User: The target is the protein-export chaperone SecB from Staphylococcus delphini.

Target sequence: MDIVMNFQSFRLMNVELNTVNQEKDENDKTSLRVNAGTTEINEEGVGQLELEINIAEKENEYLRDIKVKVLGIFEFPNIENNQGYDLDEILKVNGTAILFPYIRTLISSLTSFDDSTEHVLLPAINVKSMFE

Starting minibinder: MSLKDVIKENGVPFYYPEDGKLIEAKSPLYYEETEDGVYFYYPFGIVLRVDENNIIYILKLEDLQ

Predicted starting complex, target first:
Amino acid sequence: MDIVMNFQSFRLMNVELNTVNQEKDENDKTSLRVNAGTTEINEEGVGQLELEINIAEKENEYLRDIKVKVLGIFEFPNIENNQGYDLDEILKVNGTAILFPYIRTLISSLTSFDDSTEHVLLPAINVKSMFE
Amino acid sequence: MSLKDVIKENGVPFYYPEDGKLIEAKSPLYYEETEDGVYFYYPFGIVLRVDENNIIYILKLEDLQ
Repeated sequence: MDIVMNFQSFRLMNVELNTVNQEKDENDKTSLRVNAGTTEINEEGVGQLELEINIAEKENEYLRDIKVKVLGIFEFPNIENNQGYDLDEILKVNGTAILFPYIRTLISSLTSFDDSTEHVLLPAINVKSMFE
Repeated sequence: MSLKDVIKENGVPFYYPEDGKLIEAKSPLYYEETEDGVYFYYPFGIVLRVDENNIIYILKLEDLQ
């Protein structure tokens, strides 16, 4: 009962989708990279998480690269009750878990436009393992 | 879309801090809608109450009973 977290807002900072007709001799499986960066949580208990997702996939002779960057703003208003907890780790891990389904929905919508290609559905990921 | 609705539709994992570690609760087992928000009941006695303002109260099941 000692942690209150406010998911104040989020904002789409960047979306890129690029498709090229180009043969590559490498493996044709989807690759996914997730990068997360946080600010320190300030005296008002506010921290920010920037989440960047990069997908590269090949279908036949098309290569498709997708980049999505989202900023989430979180607040821990009762910060004294969180003593002994690493709020930066909570922000990173739970903030990513919270933002991920919003990004999944966006990517699914973007890739559903093509009538002949499979839309991309972000897989379940182990959020904690993303932070080396 | 509100966070409570996102969790209802997607099942969001939650990482609960305990004894200097983060414990992963992969998804809620069930939820209960109330006038004060939605209560998501996770494994390990973890409960999230999420209201319409996206405020997340991290609770223990034992404290609700």

Expert: Every structure and binding outcome here comes from prediction, not measurement.

User: With the starting design as the baseline, predict the consequence of L3G/I58V for target engagement.

Expert: Probably much weaker engagement. In the baseline, L3 on the binder's first helix rests against target F7 and I98, while binder I58, on strand 6, touches target I3 and hydrogen-bonds with it backbone to backbone. The mutant has no reliable bound position. Glycine removes a hydrophobic side chain and can loosen a helix, a plausible cause, but the substitutions are not separated.

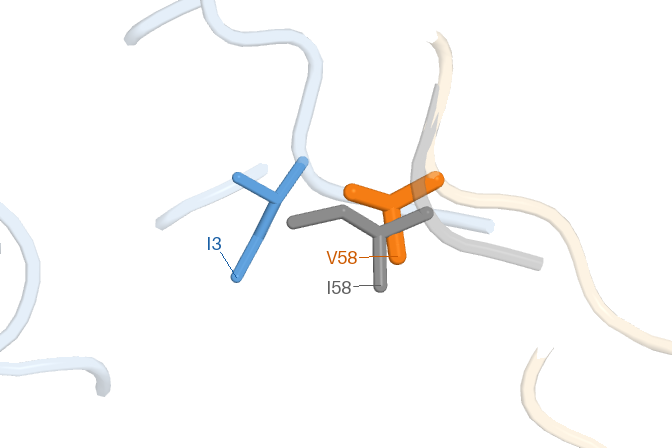
I58V overlaid on the baseline pose beside target I3, with the old side chain gray, the new one orange and the target blue. These views use one predicted model apiece and draw its polar contacts as dashes; some don't hold up in repeat predictions, and the text doesn't count them.

User: Tell me if L22R/I56L compromises predicted binding.

Expert: Yes, predicted binding is severely compromised. Binder L22, on strand 2, lies against target E89 and V93 and makes a backbone hydrogen bond to target K128. Binder I56 pairs with the target strand at M5. The mutant cannot be placed with confidence. Arginine may suit the partly nonpolar patch poorly, and leucine favors strands less than isoleucine does.

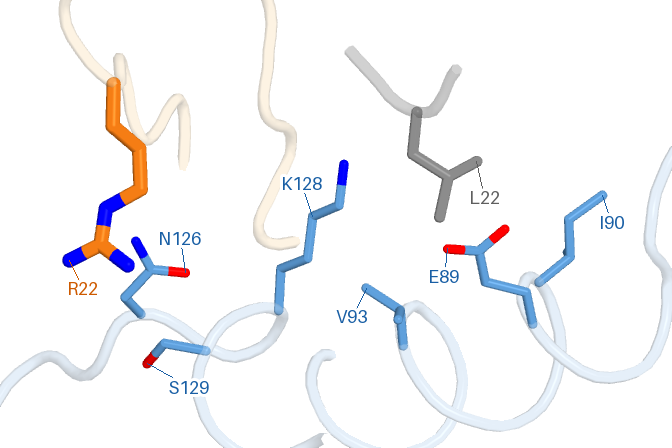
L22R overlaid on the baseline pose, near target E89, I90, V93 and K128.

User: Does I55L/D63L sacrifice modelled binding strength?

Expert: Yes, a great deal of modelled strength is lost. Binder I55, on strand 6, only grazes target V4, M5 and N6, and binder D63 sits in a loop without lasting target contact. Such sparse contacts do not explain why the mutant's docking becomes uncertain.

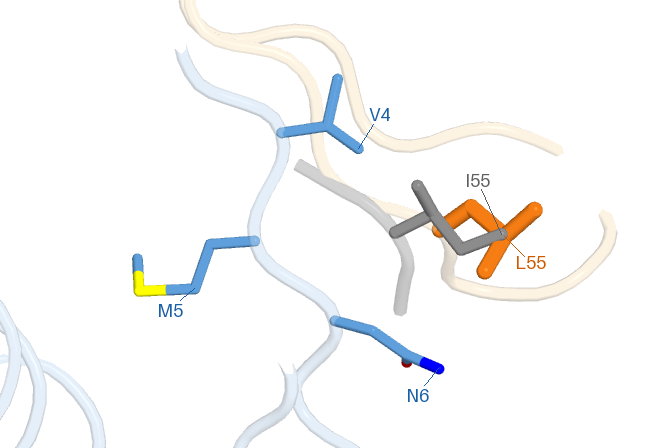
I55L overlaid on the baseline pose, beside target V4, M5 and N6.

User: Classify V6M/I56F as likely affinity-enhancing, affinity-reducing or neutral.

Expert: Predicted to be strongly affinity-reducing. Binder V6, on the first helix, normally meets target P101 and Y102, and binder I56 lies against target M5. No dependable complex emerges for the mutant. Both replacements are larger, so crowding at either site is a reasonable inference.

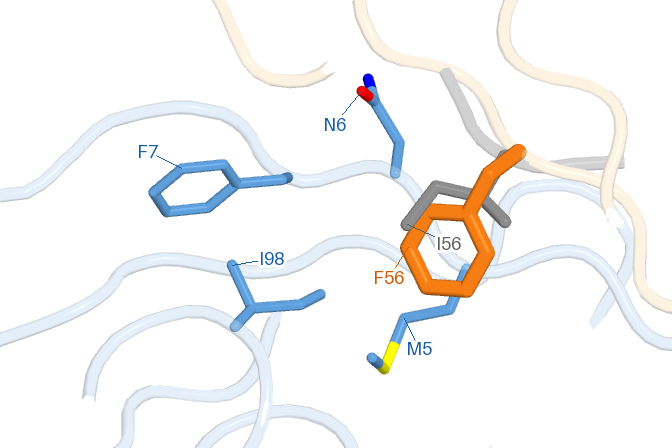
I56F with target M5, N6, F7 and I98.

User: Is I55V/I56R predicted to be the better binder here?

Expert: No, predicted far worse. Binder position 55 has little target contact to lose, whereas position 56 trades a hydrophobic side chain against target M5 for a long, charged one. That could disturb the strand pairing, though the mutant's placement is too uncertain to show it.

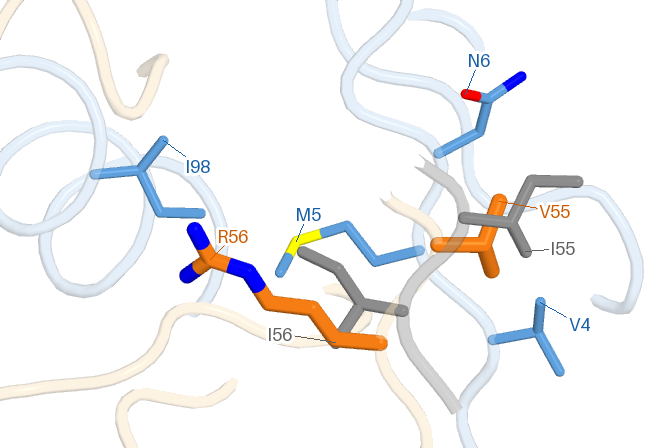
I55V/I56R overlaid on the baseline pose, with target V4, M5, N6 and I98.

User: How would you characterise the impact of F14Y/Y15E on the bound state?

Expert: The modelled bound state is greatly destabilised. On binder strand 1, F14 touches target N94, while its neighbor Y15 spreads across target V93, N94, V127 and K128, with a backbone hydrogen bond to N94. The mutant finds no convincing fit. Glutamate probably cannot replace the ring's broad contact, and the added hydroxyl at position 14 may also matter.

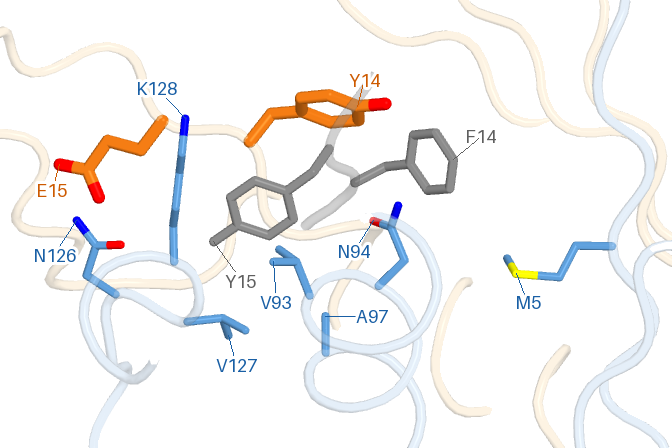
F14Y/Y15E overlaid on the baseline pose, near target V93, N94, V127 and K128.

User: Predict the consequence of L3F/I55L for target engagement.

Expert: Probably weaker engagement. Phenylalanine keeps binder position 3 hydrophobic, but its ring may fit less well than leucine against target F7 and I98. The new contacts cannot be read reliably, and I55L, also present in an earlier losing mutant, could contribute.

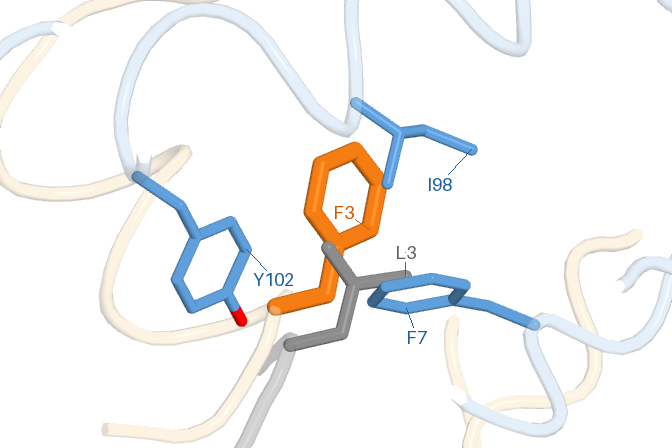
L3F with target F7, I98 and Y102.

User: Tell me if Y15D/L59Y is expected to compromise binding.

Expert: Yes, binding is expected to suffer badly. Binder L59, on strand 6, has no consistent target partner, but position 15 again loses its ring against target V93 and V127, and no trustworthy arrangement remains. Both acidic replacements there accompany large losses, suggesting a need for nonpolar bulk, although neither is tested alone.

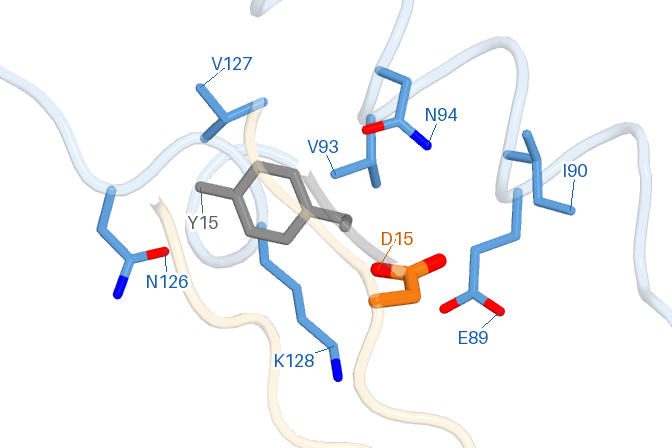
Y15D overlaid on the baseline pose, near target V93, N94, V127 and K128.

User: Does F14V/I58V sacrifice predicted binding strength?

Expert: Yes, predicted strength falls sharply. Both binder side chains shrink, F14 where it meets target N94 and I58 where it meets target I3, and the complex becomes poorly defined. Losing the aromatic ring could cost target contact or support within the binder's fold, but this pair cannot assign responsibility.

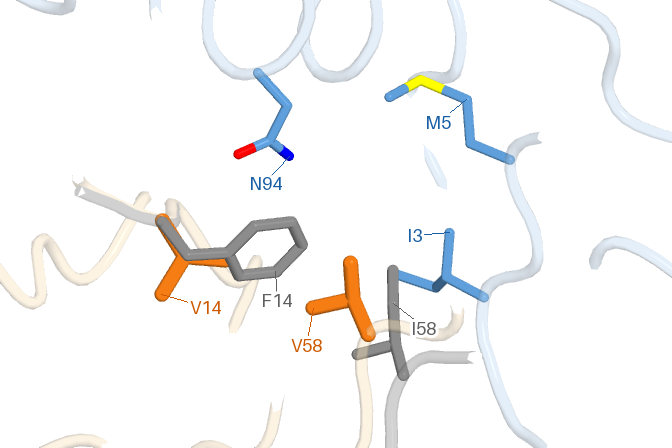
F14V/I58V with target I3, M5 and N94.

User: Classify L22V/D63L by its expected effect on affinity: enhancing, reducing or neutral.

Expert: Expected to reduce affinity greatly. Valine is shorter than binder L22 and may not reach target E89 and V93 as well, though the mutant's position is unresolved. D63L, which removes a charge from a binder loop, appears in another losing mutant and could share the blame.

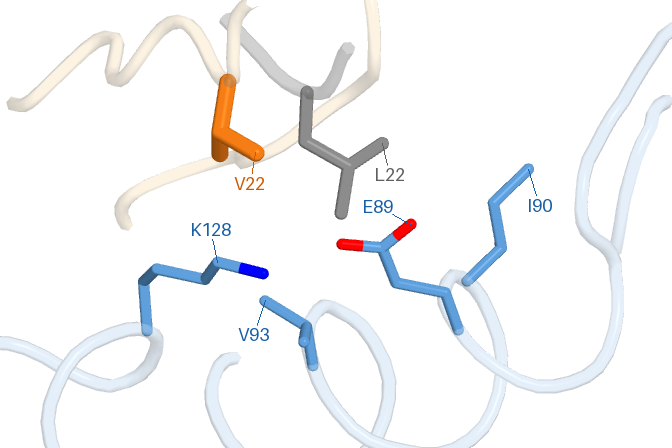
L22V with target E89, I90, V93 and K128.

User: Is L3V/P17W predicted to bind better than the baseline?

Expert: No, predicted much worse. Binder P17, on strand 1, nestles among target I3, Y85 and I90, where tryptophan may simply be too large. Valine also shortens binder position 3 opposite target F7 and I98. Without a credible docked structure, both explanations remain inferences.

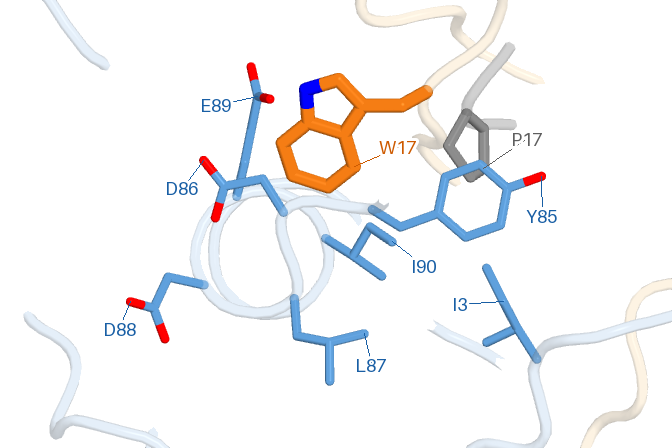
P17W overlaid on the baseline pose, near target I3, Y85 and I90.

User: How would you characterise the impact of L22Y/L59F on the bound state?

Expert: The bound state is predicted to be destabilised, so the starting design remains the baseline. Tyrosine puts a wide ring where binder L22 meets target E89 and V93, while binder L59 has no stable target contact to lose. The mutant's docking is doubtful. Alongside the arginine and valine results, this suggests that position 22 favors leucine's shape.

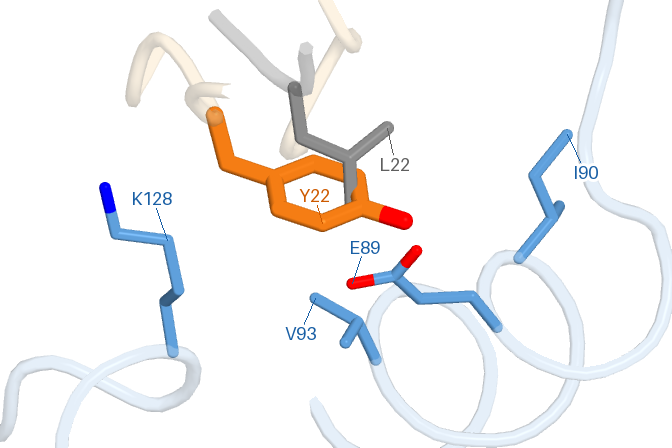
L22Y with target E89, I90, V93 and K128.

User: Predict the consequence of Y15F/I55R for target engagement.

Expert: Probably much stronger engagement, and this mutant becomes the baseline. Binder F15 keeps tyrosine's contacts with target V93, N94, V127 and K128, including the backbone hydrogen bond to N94, so the hydroxyl appears dispensable. Binder R55 now rests against target V4, which isoleucine only brushed, and binder P13 gains contact with target A97. A less polar ring may suit the target's valines, and arginine's long hydrocarbon stem can cover V4 while leaving its charge in water. Either substitution, or both, could drive the gain.

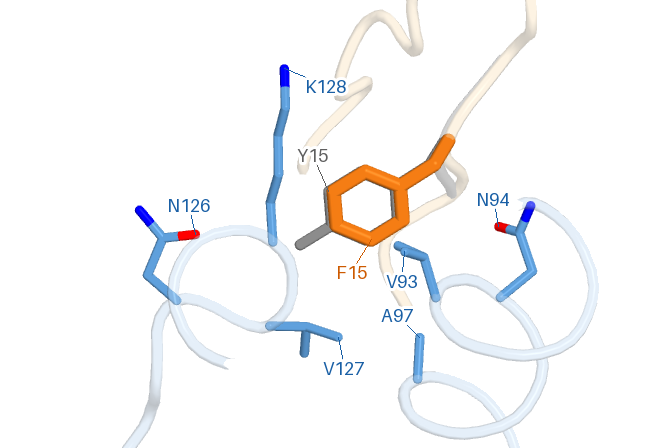
Y15F with target V93, N94, A97, V127 and K128.

User: Tell me if adding G11D/V12L compromises predicted binding.

Expert: Yes, predicted binding is heavily compromised. In the binder loop, L12 extends valine's contact with target A97 to I98 and P101, while binder D11, like the glycine, has no lasting partner. Binder M1 gains contact with target Y102, but binder P13 loses target A97. The added contacts do not account for the drop. Perhaps the loop needs glycine's flexibility, or leucine's bulk displaces it.

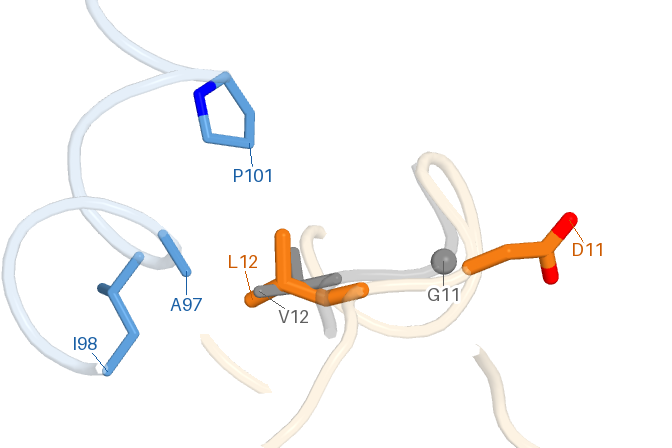
G11D/V12L with target A97, I98 and P101.

User: Does V12L/I23K sacrifice computed binding strength?

Expert: Yes, computed strength declines, and the baseline stays. Binder L12 reaches target I98 as well as A97, and position 23 on binder strand 2 has no steady partner before or after. Binder P17 gains target M1 and binder L22 gains target I90, but binder N10 and P13 lose target P101 and A97, respectively. Both V12L mutants lose that P13 contact, suggesting that leucine shifts the loop unfavorably.

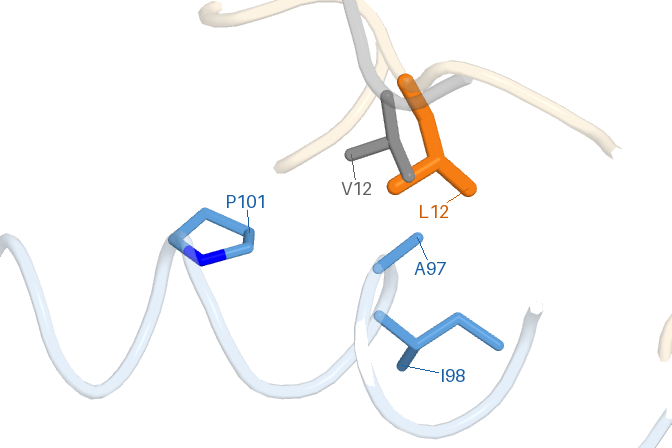
V12L with target A97, I98 and P101.

User: Classify I23K/I58V as likely affinity-enhancing, affinity-reducing or neutral.

Expert: Predicted to be affinity-enhancing, so both substitutions join Y15F/I55R in the baseline. Binder V58 keeps the contact and backbone pairing with target I3 and adds target M1. Binder Y16 and P17 also reach target M1, and binder L22 reaches target I90. Binder K23 still makes no persistent target contact, but the P17 and L22 gains occur in both I23K mutants, hinting at an indirect effect. Neither substitution is isolated. Since valine is accommodated here, the earlier I58V losses may reflect its partners or the different baseline.

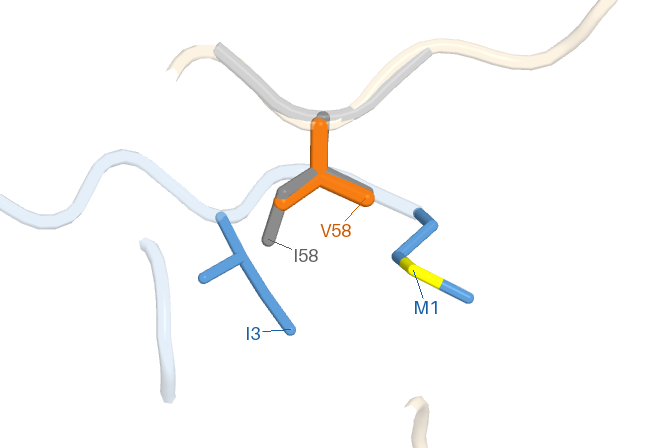
I58V with target M1 and I3.

User: Is L3R/L22K predicted to be the better binder here?

Expert: No, predicted far worse. Binder L3 covers target F7 and I98, and binder L22 now covers target E89, I90 and V93. With both leucines replaced by charged residues, no well-defined complex appears. Burying charge against these largely hydrophobic patches is probably costly, even with acidic target E89 near position 22.

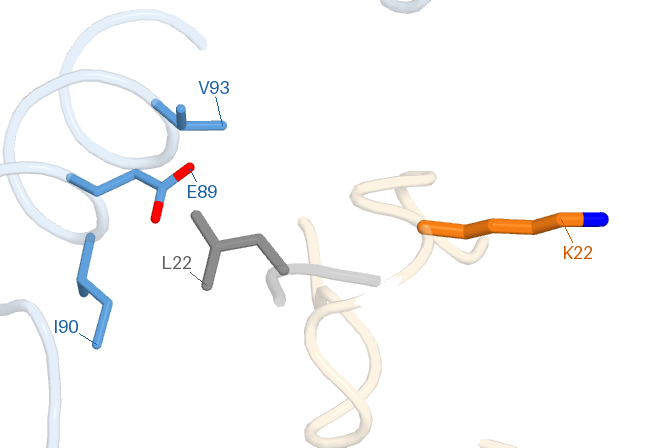
L22K overlaid on the baseline pose, with target E89, I90 and V93.

User: Which design comes out best, and what does this target want from a binder?

Expert: The best is Y15F/I23K/I55R/I58V, predicted to bind far better than the start, with a confidently modelled interface.

Its sequence: MSLKDVIKENGVPFFYPEDGKLKEAKSPLYYEETEDGVYFYYPFGIVLRVDENNRIYVLKLEDLQ

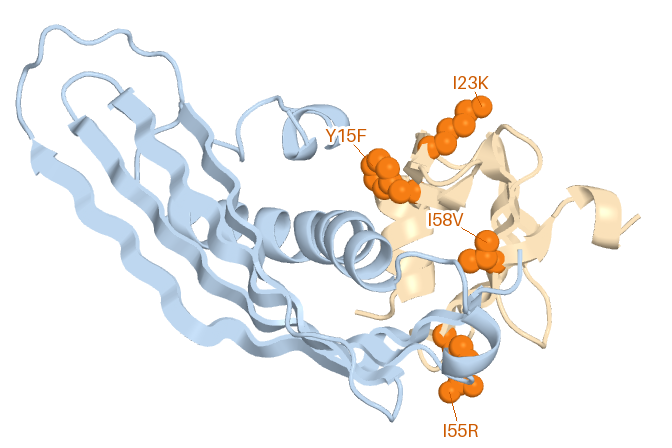
The whole final complex, with the target pale blue, the binder pale orange and the side chains changed from the start as orange spheres.

The predictions favor a binder strand paired with the target's strand, with binder N54, I56 and V58 hydrogen-bonding to the backbone of target F7, M5 and I3. Beta-branched hydrophobic side chains appear to suit binder positions 56 and 58, with R55 and Y57 covering target V4.

Against the target's helices, they favor closely fitted nonpolar binder residues: leucine at 3 and 22, valine at 6 and 12, phenylalanine at 14 and 15, and proline at 17. They disfavor mutants with charge at binder positions 3, 15, 22 or 56, extra bulk at 6, 12, 17 or 56, or a change in size at 3 or 22. Because every substitution comes paired with another, these preferences are inferences about the individual positions.